# Mutating a nanobody against a YCII-related domain-containing protein

The target was a YCII-related domain-containing protein from Pseudomonadota.

Target sequence: MLYASFARVRPDKVDKLQAWLAELMRRRAEVLESFRQEGTREEQAYLLPDGQGFVLVHITDADDSDQANAAYETSSLPIDIEHHAMLEECLAERLPLRPSYRCTAAGD

Starting nanobody, numbered sequentially along the chain: QVQLVESGGGSVQAGGSLRLSCAASGSISGLRISGWYRQAPGKQRELVAAITSKGQTNYADFVKGRFTISRDNAKNTVYLQMNSLKPEDTAVYYCKAIEWEEGAKYFSKSYWGQGTQVTVSS

Modelled complex:
Amino acid sequence: MLYASFARVRPDKVDKLQAWLAELMRRRAEVLESFRQEGTREEQAYLLPDGQGFVLVHITDADDSDQANAAYETSSLPIDIEHHAMLEECLAERLPLRPSYRCTAAGD
Amino acid sequence: QVQLVESGGGSVQAGGSLRLSCAASGSISGLRISGWYRQAPGKQRELVAAITSKGQTNYADFVKGRFTISRDNAKNTVYLQMNSLKPEDTAVYYCKAIEWEEGAKYFSKSYWGQGTQVTVSS
């Protein structure tokens, strides 16, 4: 199941967050270990410009987003600890958006 | 806003027991996971135990079955029963609660209690 999350990026942290997202791509093996703990199959992140700054759009494919987030929040993996610290530093308010449209194939 | 009120800390001799409590109040409907972290002088804060709103538990390896985390949903309270305490368990224990919106990942908000001292003498 696809899940999406949205948060504003602090104006002075956009470049730092971009560099961290690139670092995650370089550290693929560690990311996959985090995925195994979470039950995550795939993730994507976008920095969306909106005239006032940037919004981080995060898309995850997992069976249960609460289970995935609970594993992430209690993880002792170095990459997850670094990820926590980076997001705490770079993100401002969450944007509580829900899908205006969602469709999934039966039995998926 | 969420407020966390800790109780149950204190001094005990090695082999003894303590029970920590953490009561949550305020806008608590979004809380998804709660637990305890501890910090000894000169060390980093570390996870001790966590429990999800659905009752799934996670323990640090050093616990080795000595501690039990539990939840009373009617009182919005999380407990840490600590048995067979050792001097190395001496630390400030912090309650932590984490909220996120349904279907959201990564964009959680954390709340911390004030900390309660646990001292285990040999």
């Amino acid at each position: 199941m696809l899940y999406a999350s949205f948060a504003r990026v602090r104006p002075d942290k956009v470049d730092k967050l971009q560099a961290w997202l690139a670092e995650l791509m370089r550290r693929r093996a560690e990311v996959l270990e985090s995925f195994r703990q979470e039950g995550t199959r795939e993730e994507q992140a976008y920095l969306l410009p909106d005239g006032q700054g940037f919004v981080l759009v995060h898309i995850t494919d997992a069976d249960d987003s609460d289970q995935a987030n609970a594993a992430y929040e209690t993880s002792s993996l170095p990459i997850d600890i670094e990820h926590h610290a980076m997001l705490e530093e770079c993100l401002a308010e969450r944007l509580p958006l829900r899908p205006s449209y969602r469709c999934t194939a039966a039995g998926d | 806003q969420v407020q966390l009120v800790e109780s149950g800390g204190g001094s005990v001799q090695a082999g003894g027991s303590l029970r920590l409590s953490c009561a949550a109040s305020g806008s608590i409907s979004g809380l998804r996971i709660s637990g305890w972290y501890r910090q000894a002088p000169g060390k980093q804060r570390e996870l001790v135990a966590a429990i999800t709103s659905k009752g799934q538990t996670n323990y640090a390896d050093f616990v080795k079955g000595r501690f039990t985390i539990s939840r009373d949903n009617a009182k919005n309270t999380v407990y840490l029963q600590m048995n067979s305490l050792k001097p190395e368990d001496t630390a400030v224990y912090y309650c932590k609660a984490i909220e996120w919106e349904e279907g959201a990942k990564y964009f959680s908000k954390s709340y911390w209690g004030q900390g309660t001292q646990v001292t285990v003498s040999s």

All structures, and all gains, losses and ties described here, were computed rather than measured.

## Design 1: p.Ile33Pro + p.Asn58Ala + p.Tyr106Leu + p.Phe107Ile

With these mutations included, the binder was predicted to fall far behind the starting nanobody, and no reliable complex emerged. In the binder's CDR3, Tyr106 had hydrogen-bonded to target Glu43 and packed against His58, Tyr72 and His83, while Phe107 had covered target strand residues Ser5, Phe6 and Ala7. Losing both rings probably left this surface poorly filled, although the binder's contacts from Ile33 to target Ala70 and from Asn58 to target Thr74 were also at stake.

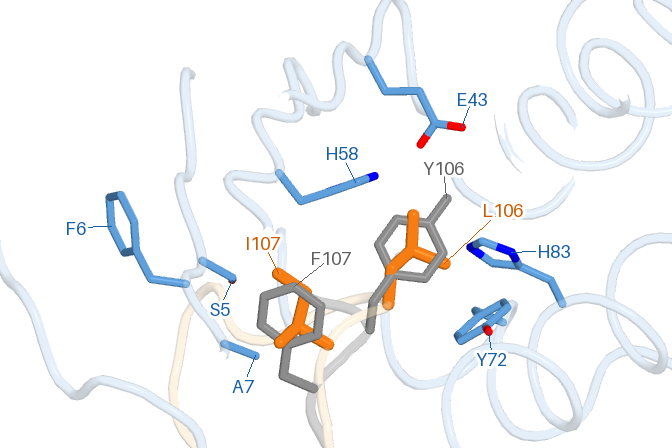
The p.Tyr106Leu + p.Phe107Ile mutations near target Phe6, Glu43 and His58, with old side chains gray, new ones orange and target residues blue. Only one of the repeated predictions is pictured each time, with dashes for its possible hydrogen bonds; a bond that most other predictions lack is treated as absent in the text.

## Design 2: p.Ala50Phe + p.Lys54Arg + p.Glu101Leu + p.Ser108Asp

In the computational screen, this combination was predicted to weaken binding greatly, leaving the pose uncertain. Binder Ser108 had hydrogen-bonded to target Glu73, which would tend to repel an aspartate. Phenylalanine at binder position 50 may also have crowded target Thr74.

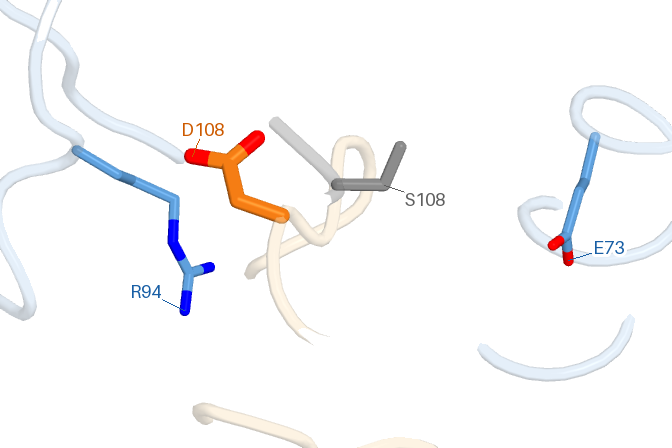
The p.Ser108Asp mutation beside target Glu73 and Arg94.

## Design 3: p.Ile33Pro + p.Gly103Leu + p.Phe107Ile + p.Ser108Thr

Against the target, these mutations made for a much worse predicted binder, with no dependable pose. As in design 1, proline constrained the CDR1 backbone, and isoleucine replaced the binder ring that had reached target Leu56 and Leu91. Either could have contributed.

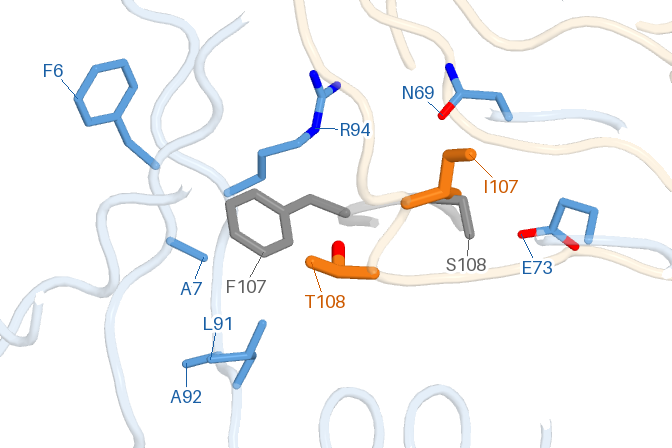
The p.Phe107Ile + p.Ser108Thr mutations near target Phe6, Glu73 and Leu91.

## Design 4: p.Lys54Ala + p.Trp100Gln + p.Gly103Gln + p.Lys105Leu

These substitutions sharply reduced predicted affinity, and the binder could not be placed reliably. They removed the charges pairing binder Lys54 with target Asp64 and binder Lys105 with target Glu38 and Glu43. They also removed binder Trp100, which had lain along the target helix at Asp66, Asn69, Ala70 and Glu73.

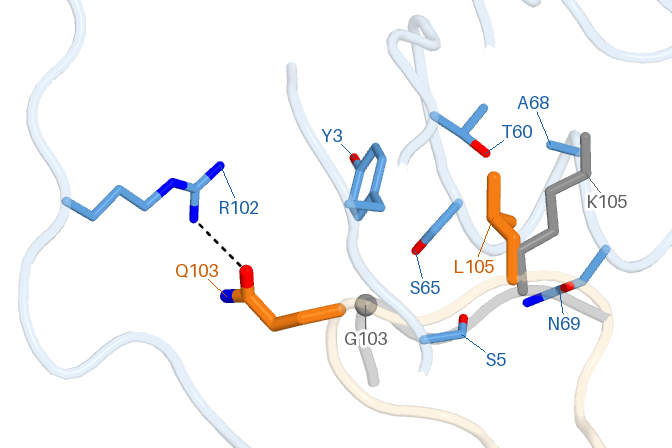
The p.Lys105Leu + p.Gly103Gln mutations near target Tyr3, Thr60 and Ser65.

## Design 5: p.Lys54Arg + p.Phe107Asn

A binder carrying this pair was expected to underperform the running best badly, again without a credible pose. Arginine preserved the charge facing target Asp64. The likelier cause was asparagine, a small polar substitute for a ring in largely hydrophobic surroundings.

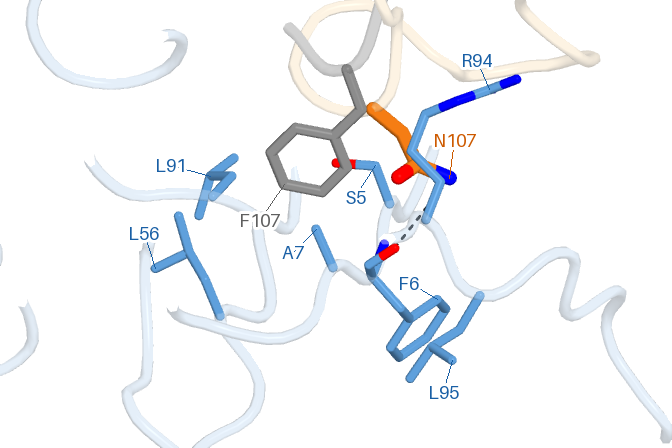
The p.Phe107Asn mutation among target Phe6, Ala7, Leu56 and Leu91.

## Design 6: p.Trp100Phe + p.Gly103Asn + p.Ala104Leu

The screen predicted much weaker binding for this trio and gave no trustworthy complex. Phenylalanine kept binder position 100 aromatic but could not donate tryptophan's hydrogen bond to target Asp66. Enlarging two small residues nearby may also have disturbed CDR3.

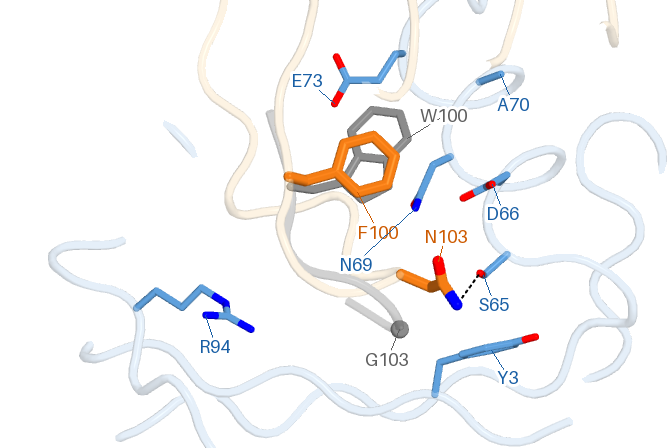
The p.Trp100Phe + p.Gly103Asn mutations near target Ser65, Asp66 and Asn69.

## Design 7: p.Glu101Ala + p.Gly103His + p.Lys105Arg

These mutations made for a far poorer predicted binder whose position was unresolved. Alanine shortened a binder side chain that had rested on target Pro96, while histidine and arginine added bulk near target Ser5. Arginine retained the charge facing target Glu38 and Glu43, so the old contacts offered no clear explanation.

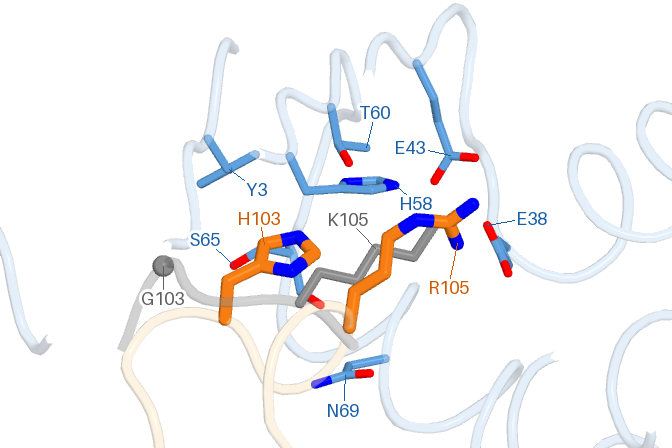
The p.Lys105Arg + p.Gly103His mutations superimposed on the earlier pose, near target Tyr3, Glu38 and Glu43.

## Design 8: p.Ile33Leu + p.Ala104Tyr + p.Lys105Ile

These substitutions enhanced predicted affinity, and the design became the running best. Binder Tyr104 kept alanine's backbone hydrogen bond to target Asn69, added packing against Ser5, Phe6 and Leu95, and hydrogen-bonded to the backbone of Leu95 and Leu97. Binder Ile105 gave up lysine's salt bridges but packed against target Tyr3, Thr60, Ser65 and Ala68, while binder Tyr106 gained a hydrogen bond to target Glu38. Binder Leu33 met target Glu73 instead of Ala70. Together, the extra packing and hydrogen bonds apparently outweighed the lost charge pairs.

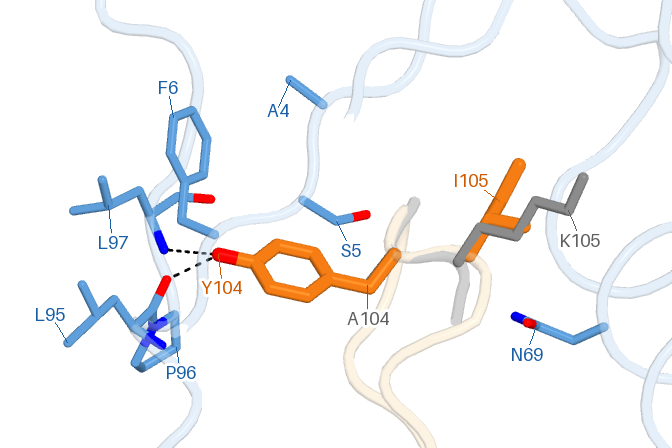
The p.Lys105Ile + p.Ala104Tyr mutations near target Ser5, Phe6, Asn69 and Leu95.

## Design 9: p.Asn58Lys + p.Gly103Ile

With this pair included, the binder was predicted to outbind the running best, which it replaced. In CDR2, the longer Lys58 kept the hydrogen bond to target Thr74 and added packing and a bond to that residue's backbone. Binder Ile103 packed against target Arg98, whereas glycine had only grazed the target. Either gain might have helped.

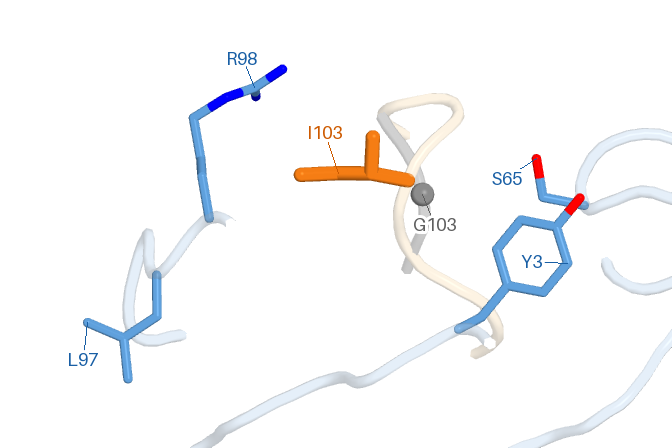
The p.Gly103Ile mutation near target Tyr3, Ser65 and Arg98.

## Design 10: p.Arg32Glu + p.Tyr104Lys

In the screen, these mutations were predicted to weaken binding severely. Reversing the charge at binder position 32 removed its salt bridge to target Asp66. The pose shifted, and binder Lys104 left tyrosine's site by target Ser5 and Leu97 to pair with Glu38 and Glu43. The new salt bridges apparently could not repay those losses.

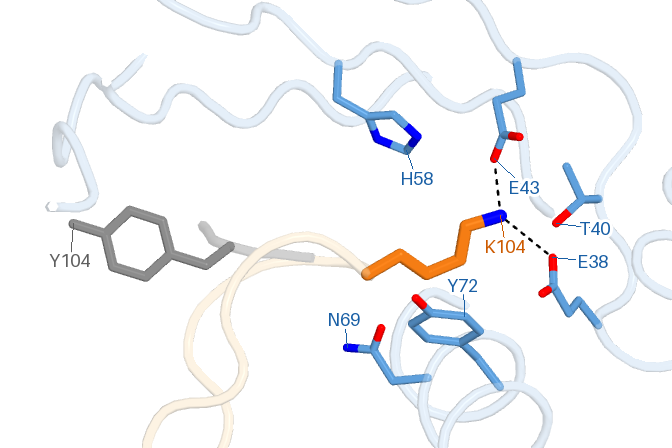
The p.Tyr104Lys mutation near target Glu38, Glu43 and His58, with the old binder superimposed on the new pose.

## Design 11: p.Arg32Lys + p.Glu101Pro + p.Ile103Gly + p.Lys109Arg

Against the target, this combination made for a better predicted binder and became the running best. Binder Lys32 preserved the salt bridge to target Asp66. Binder Pro101 traded a salt bridge with target Arg98 for packing on Arg94, and the restored Gly103 also released Arg98. Binder Tyr104 regained contact with target Phe6 and Leu95. Proline and glycine may have suited the loop's shape, enough to offset binder Arg109 approaching the like-charged target Arg94.

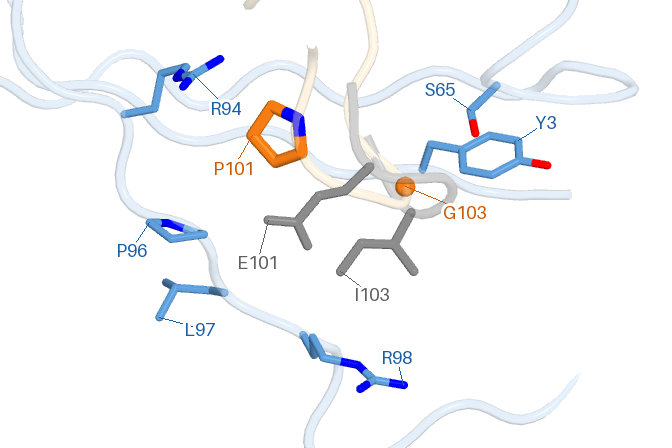
The p.Ile103Gly + p.Glu101Pro mutations near target Arg94, Pro96 and Arg98.

## Design 12: p.Tyr104Leu + p.Tyr106Phe + p.Phe107Pro + p.Ser108Glu

These substitutions greatly reduced predicted affinity. Binder Leu104 retained packing only on target Pro96, and binder Phe106 lacked the hydroxyl that had bonded to target Glu38 and Glu43. Binder Pro107 lost nearly all of phenylalanine's contacts, and binder Glu108 lost serine's hydrogen bond to target Glu73. The damage was probably cumulative.

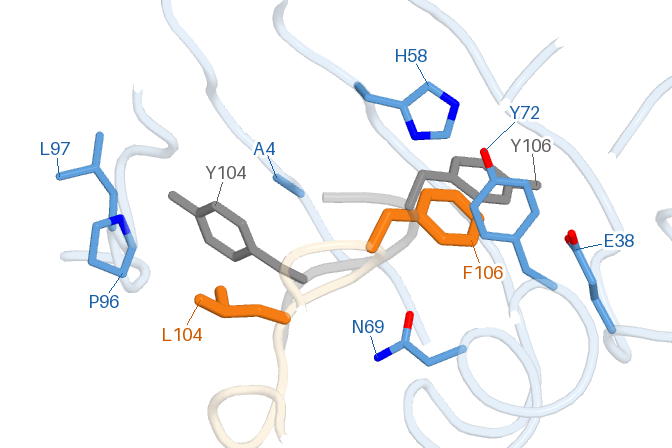
The p.Tyr106Phe + p.Tyr104Leu mutations near target Glu38, His58 and Pro96.

## Design 13: p.Glu99Gln + p.Pro101Tyr + p.Gly103Phe + p.Ile105Arg

With these mutations present, the binder was expected to trail the running best by a wide margin. Binder Gln99 lost the salt bridge to target Arg94. Binder Arg105 paired with target Glu38 and Glu43 but abandoned isoleucine's packing and its backbone bond to target Ser5. The new rings touched target Arg94 and Tyr3, apparently without compensating.

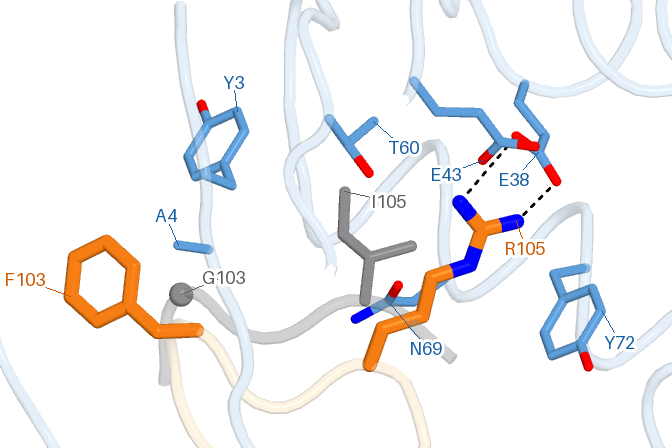
The p.Ile105Arg + p.Gly103Phe mutations near target Tyr3, Glu38 and Glu43.

## Design 14: p.Leu33Met + p.Ile98Thr + p.Gly103Ile + p.Tyr104Phe

The screen predicted that this set would weaken binding greatly. Binder Phe104 kept tyrosine's packing but lost its hydrogen bonds to the backbone of target Leu95 and Leu97. Binder Met33 exchanged target Glu73 for Thr74, Thr98 stayed against target Glu73, and Ile103 found little to grip. The salt bridge from binder Lys32 to target Asp66 disappeared, but others formed, so the contacts did not explain so large a decline.

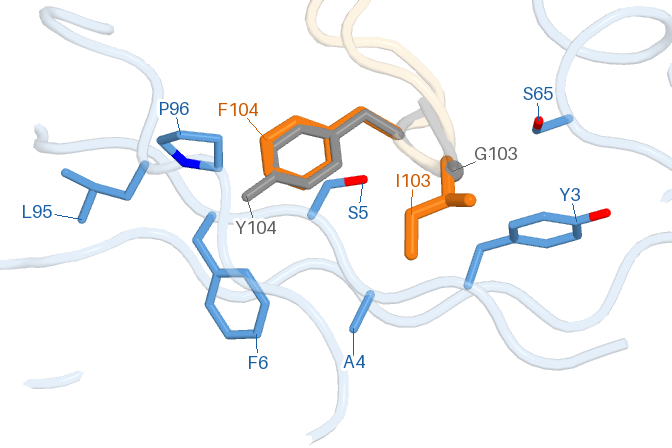
The p.Tyr104Phe + p.Gly103Ile mutations near target Ser5, Phe6 and Leu95.

## Design 15: p.Ile28Thr + p.Ile98Val

This pair made for an essentially unchanged predicted binder, and design 11 remained the running best. Binder position 28 made no lasting contact before or after, and the smaller Val98 still packed against target Glu73. Binder Lys96 gained a salt bridge to target Glu73, while binder Glu99 lost one to target Arg94.

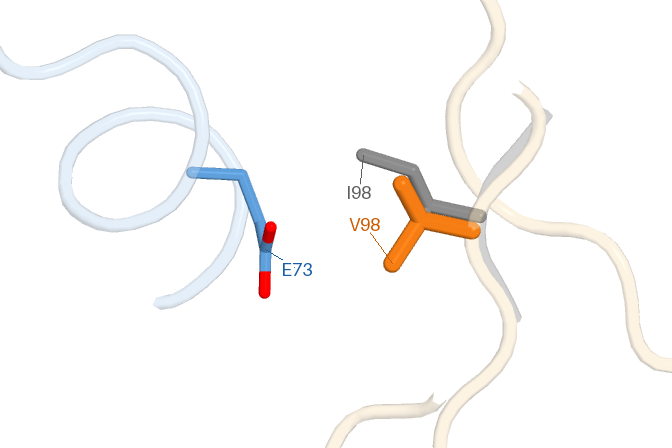
The p.Ile98Val mutation beside target Glu73.

## Design 16: p.Ile28Thr + p.Lys58Asn + p.Pro101Glu + p.Tyr104Val

These substitutions reduced predicted affinity. Binder Asn58 kept just one hydrogen bond to target Thr74, and binder Glu101 lost proline's packing on target Arg94. Binder Val104 retained only the backbone bond to target Asn69, probably being too short to fill the ring's site. Since p.Ile28Thr had been tolerated in design 15, these losses were the likelier causes.

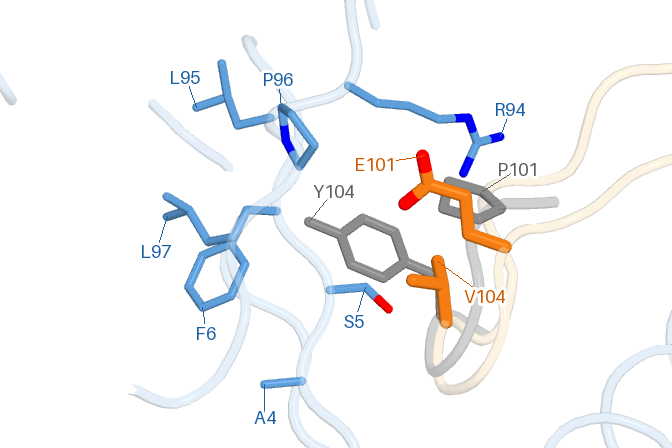
The p.Tyr104Val + p.Pro101Glu mutations near target Phe6, Arg94 and Pro96.

## Design 17: p.Ile98Lys + p.Gly103Trp + p.Tyr106His + p.Phe107Gln

A binder including these mutations was predicted to fall well short of the running best. Binder Lys98 gained a salt bridge to target Glu73, and binder Trp103 found new packing that included target Met1 and Arg98. However, binder His106 lost target Glu43 and His83, and binder Gln107 packed only on target Ser5. Peripheral gains apparently could not replace central contacts.

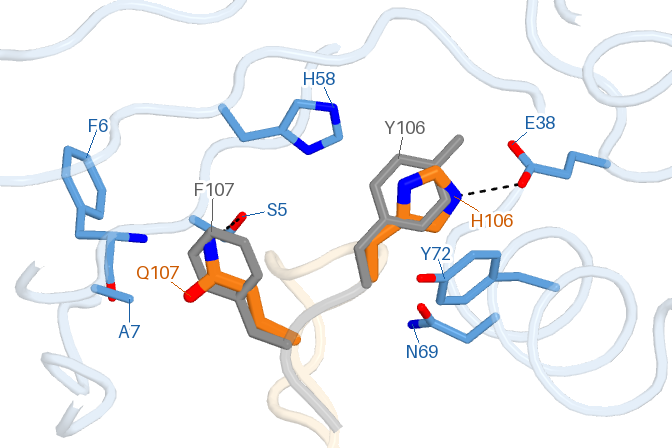
The p.Phe107Gln + p.Tyr106His mutations near target Ser5, Glu38 and His58.

## Design 18: p.Leu33Lys + p.Gly103Pro + p.Tyr106Gly + p.Phe107Tyr

In the screen, this combination was predicted to weaken binding drastically, and no convincing pose remained. Glycine deleted binder Tyr106's entire side chain, while tyrosine at 107 brought a hydroxyl toward the target's leucine-rich patch. The added charge in CDR1 and proline in CDR3 further obscured the cause.

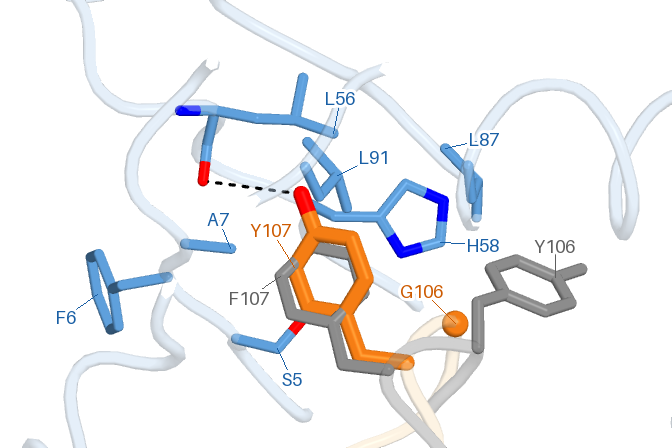
The p.Phe107Tyr + p.Tyr106Gly mutations near target Leu56, His58, Leu87 and Leu91.

## Design 19: p.Leu31Ile + p.Gln56Asn + p.Ile98Val + p.Tyr104Phe

Against the target, these mutations made for a better predicted binder and were carried forward. Binder positions 31 and 56 stayed out of steady contact, and Val98 still packed on target Glu73, which gained a salt bridge from binder Lys96. Binder Phe104 preserved packing on target Ser5, Phe6, Leu95 and Pro96. The hydroxyl thus appeared dispensable, and its loss alone was unlikely to explain design 14. The contacts did not single out a source of the gain.

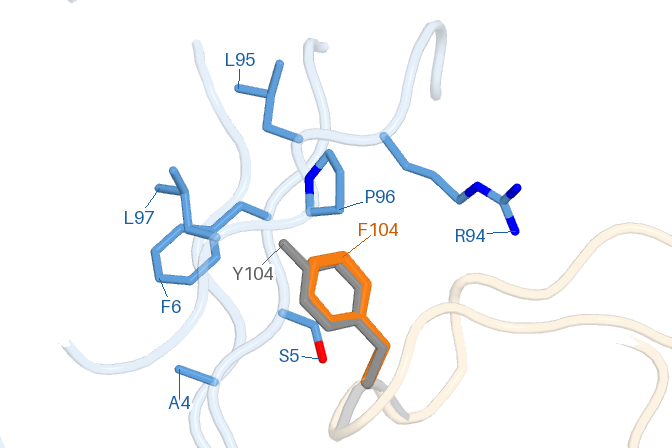
The p.Tyr104Phe mutation near target Ser5, Phe6, Leu95 and Pro96.

## What the predictions favored

Design 19 was the best overall, building on designs 8, 9 and 11. Its interface was modelled with confidence, and it was predicted to bind far better than the starting nanobody.

Final sequence: QVQLVESGGGSVQAGGSLRLSCAASGSISGIKLSGWYRQAPGKQRELVAAITSKGNTKYADFVKGRFTISRDNAKNTVYLQMNSLKPEDTAVYYCKAVEWPEGFIYFSRSYWGQGTQVTVSS

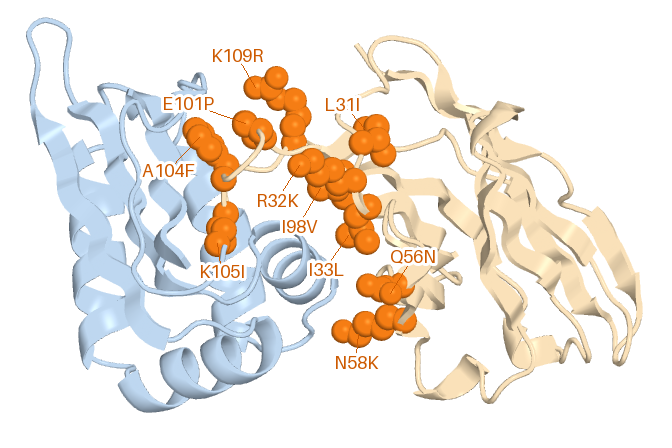
The whole final complex, with the target pale blue, the binder pale orange and side chains that differ from the start shown as orange spheres.

The predictions favored an interface carried by binder positions 104 to 107. Position 104 suited an aromatic ring against target Phe6, Leu95 and Pro96, and 105 suited a hydrophobic isoleucine against target Tyr3 and Thr60. Tyr106 combined ring packing with hydrogen bonds to target Glu38 and Glu43, while Phe107 filled the patch around target Leu56, Leu87 and Leu91. Every design altering 106 or 107 fared far worse, though always with other mutations present.

Around this core, the models favored binder Trp100 and a positive residue at 32 facing target Asp66, Lys58 at target Thr74, a small hydrogen-bonding Ser108 at target Glu73, and Glu99 and Pro101 beside target Arg94. They disfavored designs that placed acidic residues at binder positions 32 or 108, gave up the CDR3 rings, or traded the packing at 104 and 105 for salt bridges.